# Substitutions in a nanobody against the MGS-like domain of carbamoyl phosphate synthase

The target was the MGS-like domain of the carbamoyl phosphate synthase large chain from Methanothermobacter thermautotrophicus. Its binding site combined helical surfaces, rich in both hydrophobic and charged side chains, with neighbouring loops and a short strand near the N-terminus.

Target sequence: MDLLNEGKVFISVRDQDKDKIADIVKKADELGFRIMATRGTARAVSDIADIEVVRKVSQGSPNIRDAILDGEVGLIINTPSGKQSADDGYLIRRMAVELGIPYVTTLAGARAALNAIEAVRMGKITVKSLDEYHGM

Starting nanobody: QVQLVESGGGLVQAGGSLRLSCAASGSISRFSITGWYRQAPGKQRELVATILESGEAFYADSVKGRFTISRDNAKNTVYLQMNSLKPEDTAVYYCRHVEYAFAPIFGYWGQGTQVTVSS

Folding the sequences together gives this model.
Amino acid sequence: MDLLNEGKVFISVRDQDKDKIADIVKKADELGFRIMATRGTARAVSDIADIEVVRKVSQGSPNIRDAILDGEVGLIINTPSGKQSADDGYLIRRMAVELGIPYVTTLAGARAALNAIEAVRMGKITVKSLDEYHGM
Amino acid sequence: QVQLVESGGGLVQAGGSLRLSCAASGSISRFSITGWYRQAPGKQRELVATILESGEAFYADSVKGRFTISRDNAKNTVYLQMNSLKPEDTAVYYCRHVEYAFAPIFGYWGQGTQVTVSS
Repeated sequence: MDLLNEGKVFISVRDQDKDKIADIVKKADELGFRIMATRGTARAVSDIADIEVVRKVSQGSPNIRDAILDGEVGLIINTPSGKQSADDGYLIRRMAVELGIPYVTTLAGARAALNAIEAVRMGKITVKSLDEYHGM
Repeated sequence: QVQLVESGGGLVQAGGSLRLSCAASGSISRFSITGWYRQAPGKQRELVATILESGEAFYADSVKGRFTISRDNAKNTVYLQMNSLKPEDTAVYYCRHVEYAFAPIFGYWGQGTQVTVSS
């Protein structure tokens, strides 16, 4: 049995948000997330943290869907551009809802989600054994 | 915590069929993925098939049309029906169960079951 910890956060933001996510990326990194991003988003923040570039589903394997199916992704931050890819956006959101993965669509939502994860971790992580947490 | 027990492996001739079972016991989360991975000698472990709580299934390209993953919620068991087996399917097959608990993520592996396909 493996504790995968927080896993990875997937970040894909519209162009106008790319210069506004530095604090989000830094916070996710400080919380111990490994960071995945689409190419354009990754370029915008590559100087802040180590970023794994991941393909969109339409671009072939390995892609974000593969990462979700492997159980690697624990948080999804996706601000849509107003033109939506029905394939990627819909599939990823539906999977996140089914799996209980937090899925946020605004920068304010992303900040709130990271703060909530931090607060839950501080309030729920105790000196108890990992076996007790595995039963949740 | 979750414990996984795999069964159903064995030796089979090419073109034959096997059915693998992965029985889960313990406290099972509703927010989970269950799937099968395989590892052939000298190769990395690879995803074969996954099934979501809804019953939606996903397959590696190499097994599409030949393998079927399914679940029996009453028995907490996931099955992999493997038809039209090829020598290339020879591997140790591992059941994997992943649970989401609002970051963290918990992963569980079975001990594996050998599948050998002779030509």

All structures and outcomes here were computed from predicted complexes, and none was measured. Residues are numbered sequentially along each chain, not by an antibody scheme.

In the starting model, the binder's CDR1 lay against target Leu69, Leu99 and Gly100, and CDR2 gathered around target Glu98. CDR3 reached from target Leu99 across Ile117 and Val120 to the N-terminal strand. Each trial was compared with the baseline, the best design up to that point.

Trial 1. S54T, in CDR2, was expected to hurt binding severely. Binder Ser54 had hydrogen-bonded to target Glu98 through both its backbone and its side chain. Threonine keeps the hydroxyl but adds a methyl group, which may have crowded this arrangement. The variant could not be placed reliably on the target, so that explanation remained an inference, and the substitution was dropped.

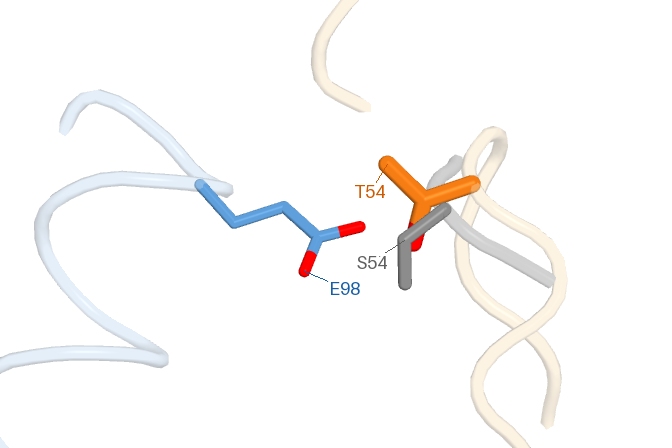
S54T near target Glu98, with the variant laid onto the earlier pose, the old side chain in gray, the new one in orange and the target in blue. Each close-up shows one of several predicted models, with close polar atoms joined by dashes; the text goes by what most predictions agree on, which may be fewer bonds.

Trial 2. T50I, also in CDR2, was likewise expected to hurt a great deal. Binder Thr50 had only grazed target Leu69. Isoleucine might seem a natural partner for leucine, but it adds bulk and removes a hydroxyl. No trustworthy pose emerged to show whether either mattered, and Thr50 stayed.

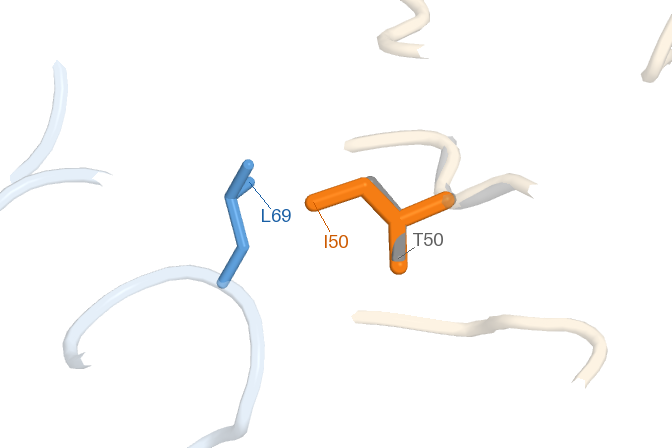
T50I near target Leu69, with the variant superposed on the earlier pose.

Trial 3. S32G and L52Y together were expected to do heavy damage. In the binder, Ser32 had brushed target Leu99 and Leu52 had rested against target Glu98. Glycine could have loosened CDR1, or tyrosine could have been too large for its place in CDR2. With two substitutions and an uncertain pose, neither could be singled out, and both were discarded.

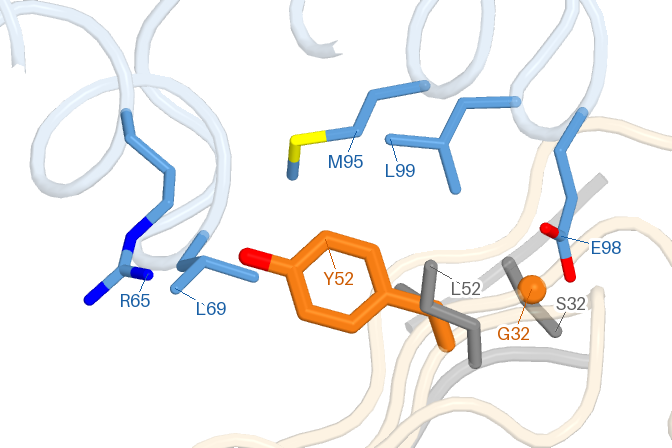
L52Y and S32G overlaid on the earlier pose, with target Arg65, Leu69, Met95, Glu98 and Leu99.

Trial 4. P104L, in CDR3, was expected to help. Binder Pro104 had made faint contact with target Leu3 and Asn5, and the leucine made similarly faint contact with Asn5, Val120, Arg121 and Lys124. These contacts hardly explained the gain, although removing proline's ring may have let the loop settle more comfortably. The variant became the baseline.

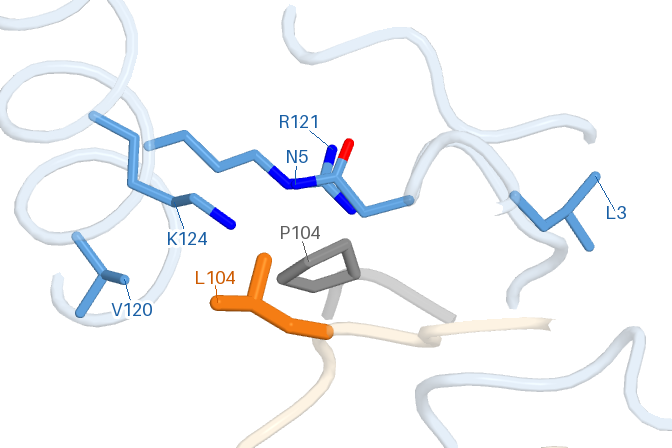
P104L among target Leu3, Asn5, Val120, Arg121 and Lys124.

Trial 5. The pair S54G and Y108F was expected to hurt. Binder Gly54 kept the backbone hydrogen bond to target Glu98 but lost the one from the side chain. Binder Phe108 lay against target Met1, which the tyrosine had only skimmed, and Ile33 gained contact with target Leu99. The missing serine hydroxyl was a plausible cause, though it was not isolated. Neither substitution was kept.

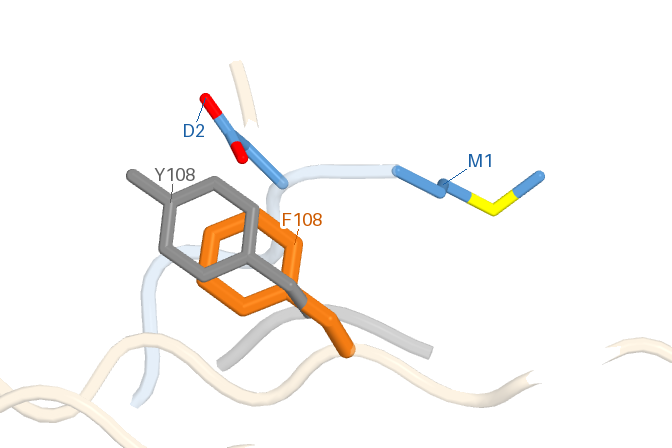
Y108F beside target Met1 and Asp2.

Trial 6. Combining F102W with L104A was also expected to hurt. Binder Phe102 had sat on a hydrophobic patch formed by target Pro102, Ala116, Ile117 and Val120. Tryptophan, despite its size, kept only the first three, while alanine at binder position 104 lost the leucine's light contacts. Either loss could have mattered, and the baseline stood.

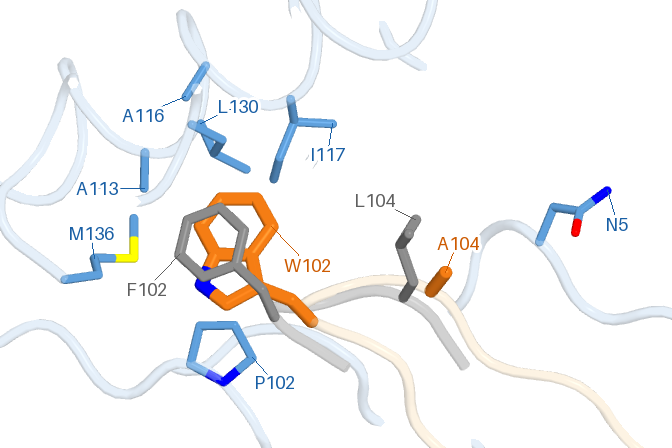
F102W and L104A with target Asn5, Pro102, Ala113, Ala116, Ile117, Leu130 and Met136.

Trial 7. Y100G was expected to hurt badly. The ring of binder Tyr100 had covered target Leu99 and Ile101, whereas glycine made no lasting contact. Other contacts shifted too: binder Arg96 gained a salt bridge with target Glu72, for example, while binder Thr50 and Ile105 lost packing against target Leu69 and Val73. Removing the ring probably left hydrophobic surface uncovered and made CDR3 more flexible. Tyr100 was retained.

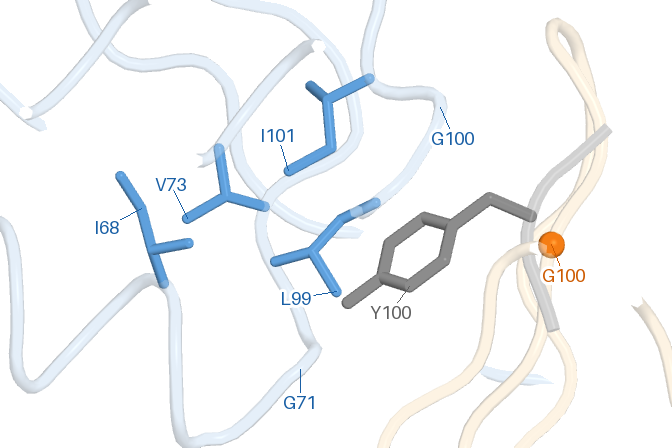
Y100G with target Ile68, Gly71, Val73, Leu99, Gly100 and Ile101.

Trial 8. Two CDR1 substitutions, F31Y and I33M, were together expected to help. Binder Tyr31 lay on target Leu99 and Gly100, as phenylalanine had. Binder Met33 spanned target Leu69 and Leu99, where the baseline's isoleucine had engaged only Leu69, so a longer, flexible side chain may have suited the space between them. Elsewhere, binder Ile105 gained target Gly71, while Thr50 and Phe102 lost target Leu69 and Pro102, respectively. Both substitutions entered the baseline, with their separate contributions unknown.

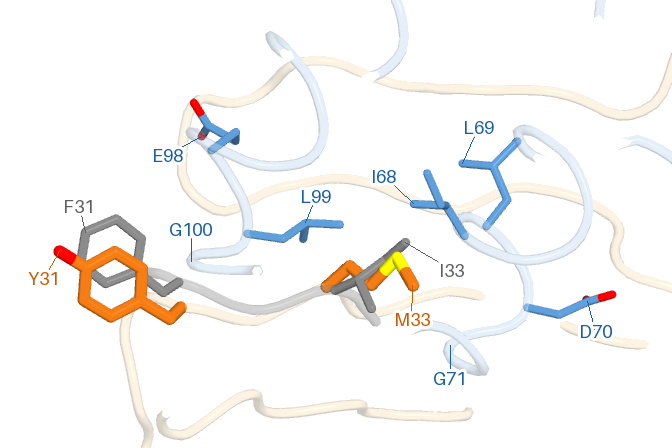
F31Y and I33M near target Ile68 to Gly71 and Glu98 to Gly100.

Trial 9. F106R was expected to make little difference. Binder Phe106 had leaned on target Leu3, while arginine merely brushed Leu4, and binder Ile105 lost its contact with target Gly71. That this cost so little suggested the ring was not essential. The substitution was not adopted.

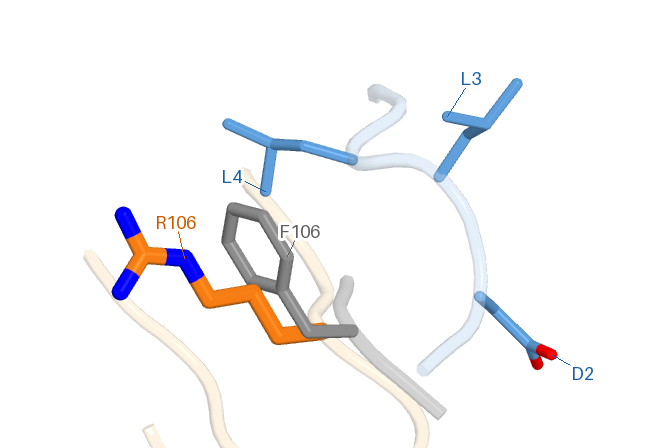
F106R beside target Asp2, Leu3 and Leu4.

Trial 10. S54N with Y100Q was expected to hurt greatly. The pair replaced the binder serine bonded to target Glu98 with a larger amide, and the ring on target Leu99 and Ile101 with a polar chain. Both positions had already looked sensitive, but the model gave no dependable pose, and the loss could not be divided between them. Both were rejected.

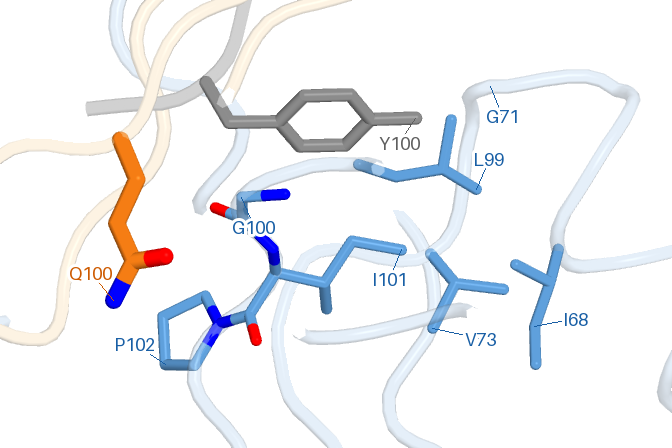
Y100Q, with the variant laid onto the earlier pose, near target Ile68, Gly71, Val73 and Leu99 to Pro102.

Trial 11. F58L and G107S were expected, as a pair, neither to help nor to hurt. Binder Leu58 kept contact with target Leu69 and exchanged Arg65 for Asp66. Binder Ser107 preserved glycine's backbone hydrogen bond to target Asp2. Binder Tyr37 and Thr50 gained hydrogen bonds to the target backbone at Asp70 and Leu69, among other shifts, yet the extra contacts brought no net benefit. The baseline was unchanged.

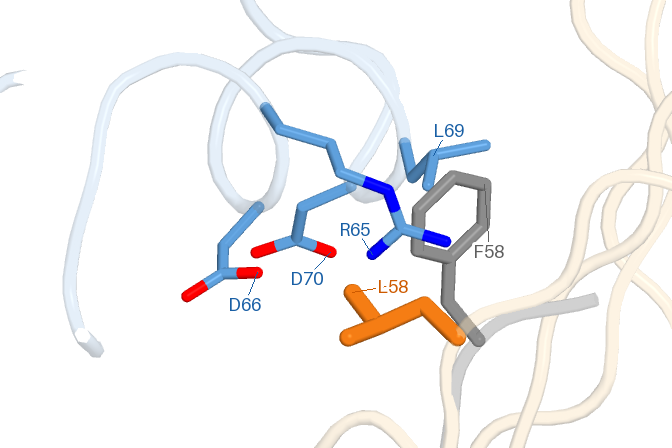
F58L with target Arg65, Asp66, Leu69 and Asp70, the old binder laid onto the new pose.

Trial 12. Y31F plus Y100F was expected to leave binding about where it was. Both binder rings kept their target partners, Leu99 and Gly100 for position 31, and Leu99 and Ile101 for position 100, although contacts along the target's N-terminal strand shifted. The hydroxyls therefore seemed dispensable, hinting that Met33 had mattered more than Tyr31 in trial 8. The tyrosines stayed.

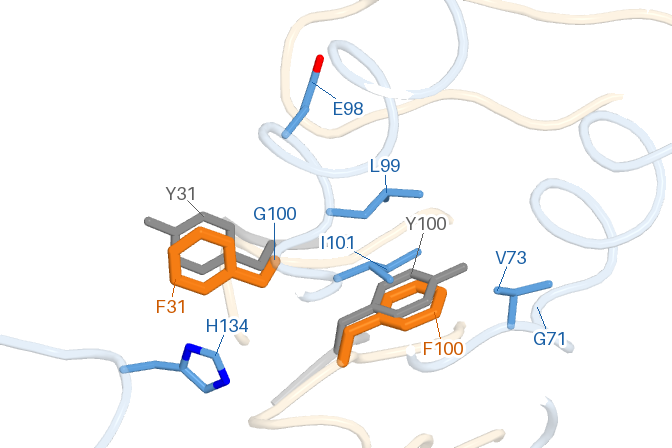
Y100F and Y31F with target Gly71, Val73, Glu98 to Ile101 and His134.

Trial 13. E53D was expected to have no appreciable effect. Binder Glu53 had been in marginal contact with target Glu98, and the shorter aspartate made no consistent contact with the target. This side chain apparently contributed little, and the glutamate was left in place.

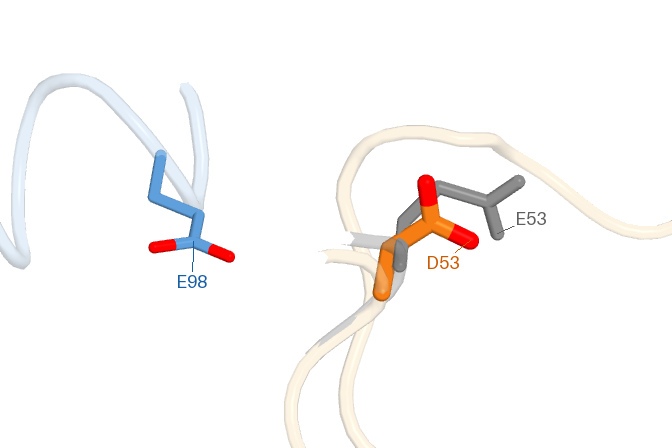
E53D near target Glu98.

Trial 14. Y100L was expected to hurt, though less than glycine had. Binder Leu100 still met target Leu99 and Ile101, so the contact partners alone did not explain the loss. Since phenylalanine had been tolerated, a broad, flat ring probably covered this surface better than a branched chain. The substitution was set aside.

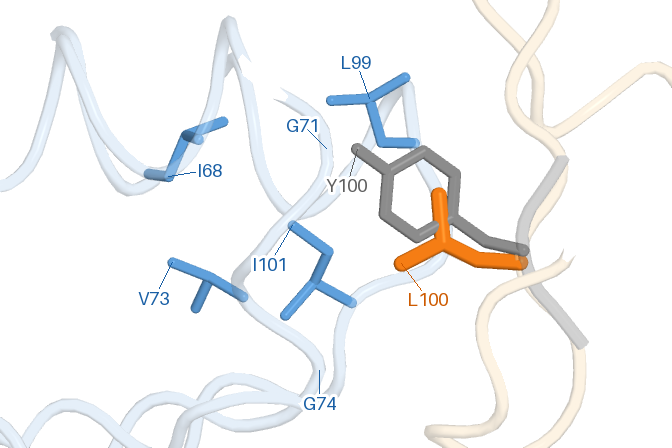
Y100L with target Ile68, Gly71, Val73, Gly74, Leu99 and Ile101.

Trial 15. A103F together with G107S was expected to help. Binder Ala103 had reached only target Ile117, whereas phenylalanine also lay against Phe33, Val120 and Arg121. Binder Ser107 kept the backbone bond to target Asp2, and binder Thr50, Ala101 and Phe102 picked up target Leu69, Tyr133 and Pro102, respectively. The new ring was the likelier source of the gain, because G107S had been part of a neutral pair in trial 11, but neither was tested alone. Both were carried forward.

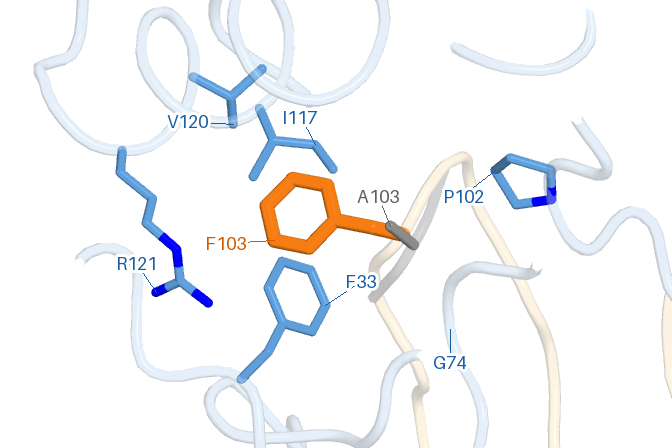
A103F with target Phe33, Gly74, Pro102, Ile117, Val120 and Arg121.

The best design overall carried F31Y, I33M, A103F, P104L and G107S. Its interface was modelled with confidence, and it was predicted to bind far better than the starting nanobody.

Final nanobody: QVQLVESGGGLVQAGGSLRLSCAASGSISRYSMTGWYRQAPGKQRELVATILESGEAFYADSVKGRFTISRDNAKNTVYLQMNSLKPEDTAVYYCRHVEYAFFLIFSYWGQGTQVTVSS

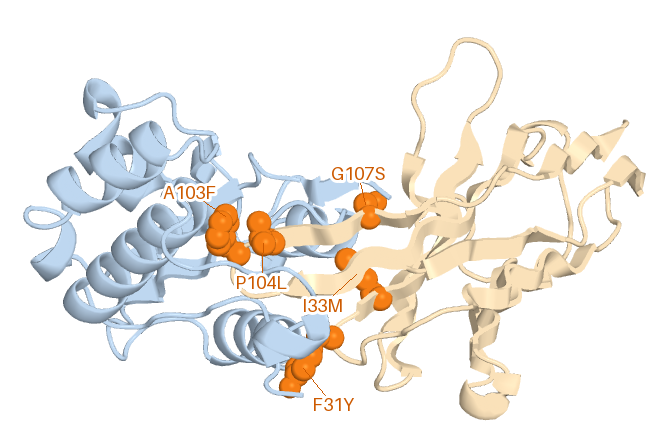
The final complex, with the target in pale blue, the binder in pale orange and the side chains that differ from the start as orange spheres.

Against this target, the predictions favored hydrophobic coverage of two areas. Around target Leu69, Leu99 and Ile101, they favored an aromatic ring at binder position 100, along with methionine at 33 and a ring at 31. Around target Ile117 and Val120, they favored phenylalanines at binder positions 102 and 103, with leucine next door at 104. The final model also held binder Ser54 hydrogen-bonded to target Glu98, and paired the backbone of binder positions 105 and 107 with the target's N-terminal strand. Binder positions 53, 58 and 106 tolerated the replacements tried. The predictions argued against replacing Ser54, losing the ring at 100 or putting isoleucine at 50, and against the combinations S32G with L52Y and F102W with L104A.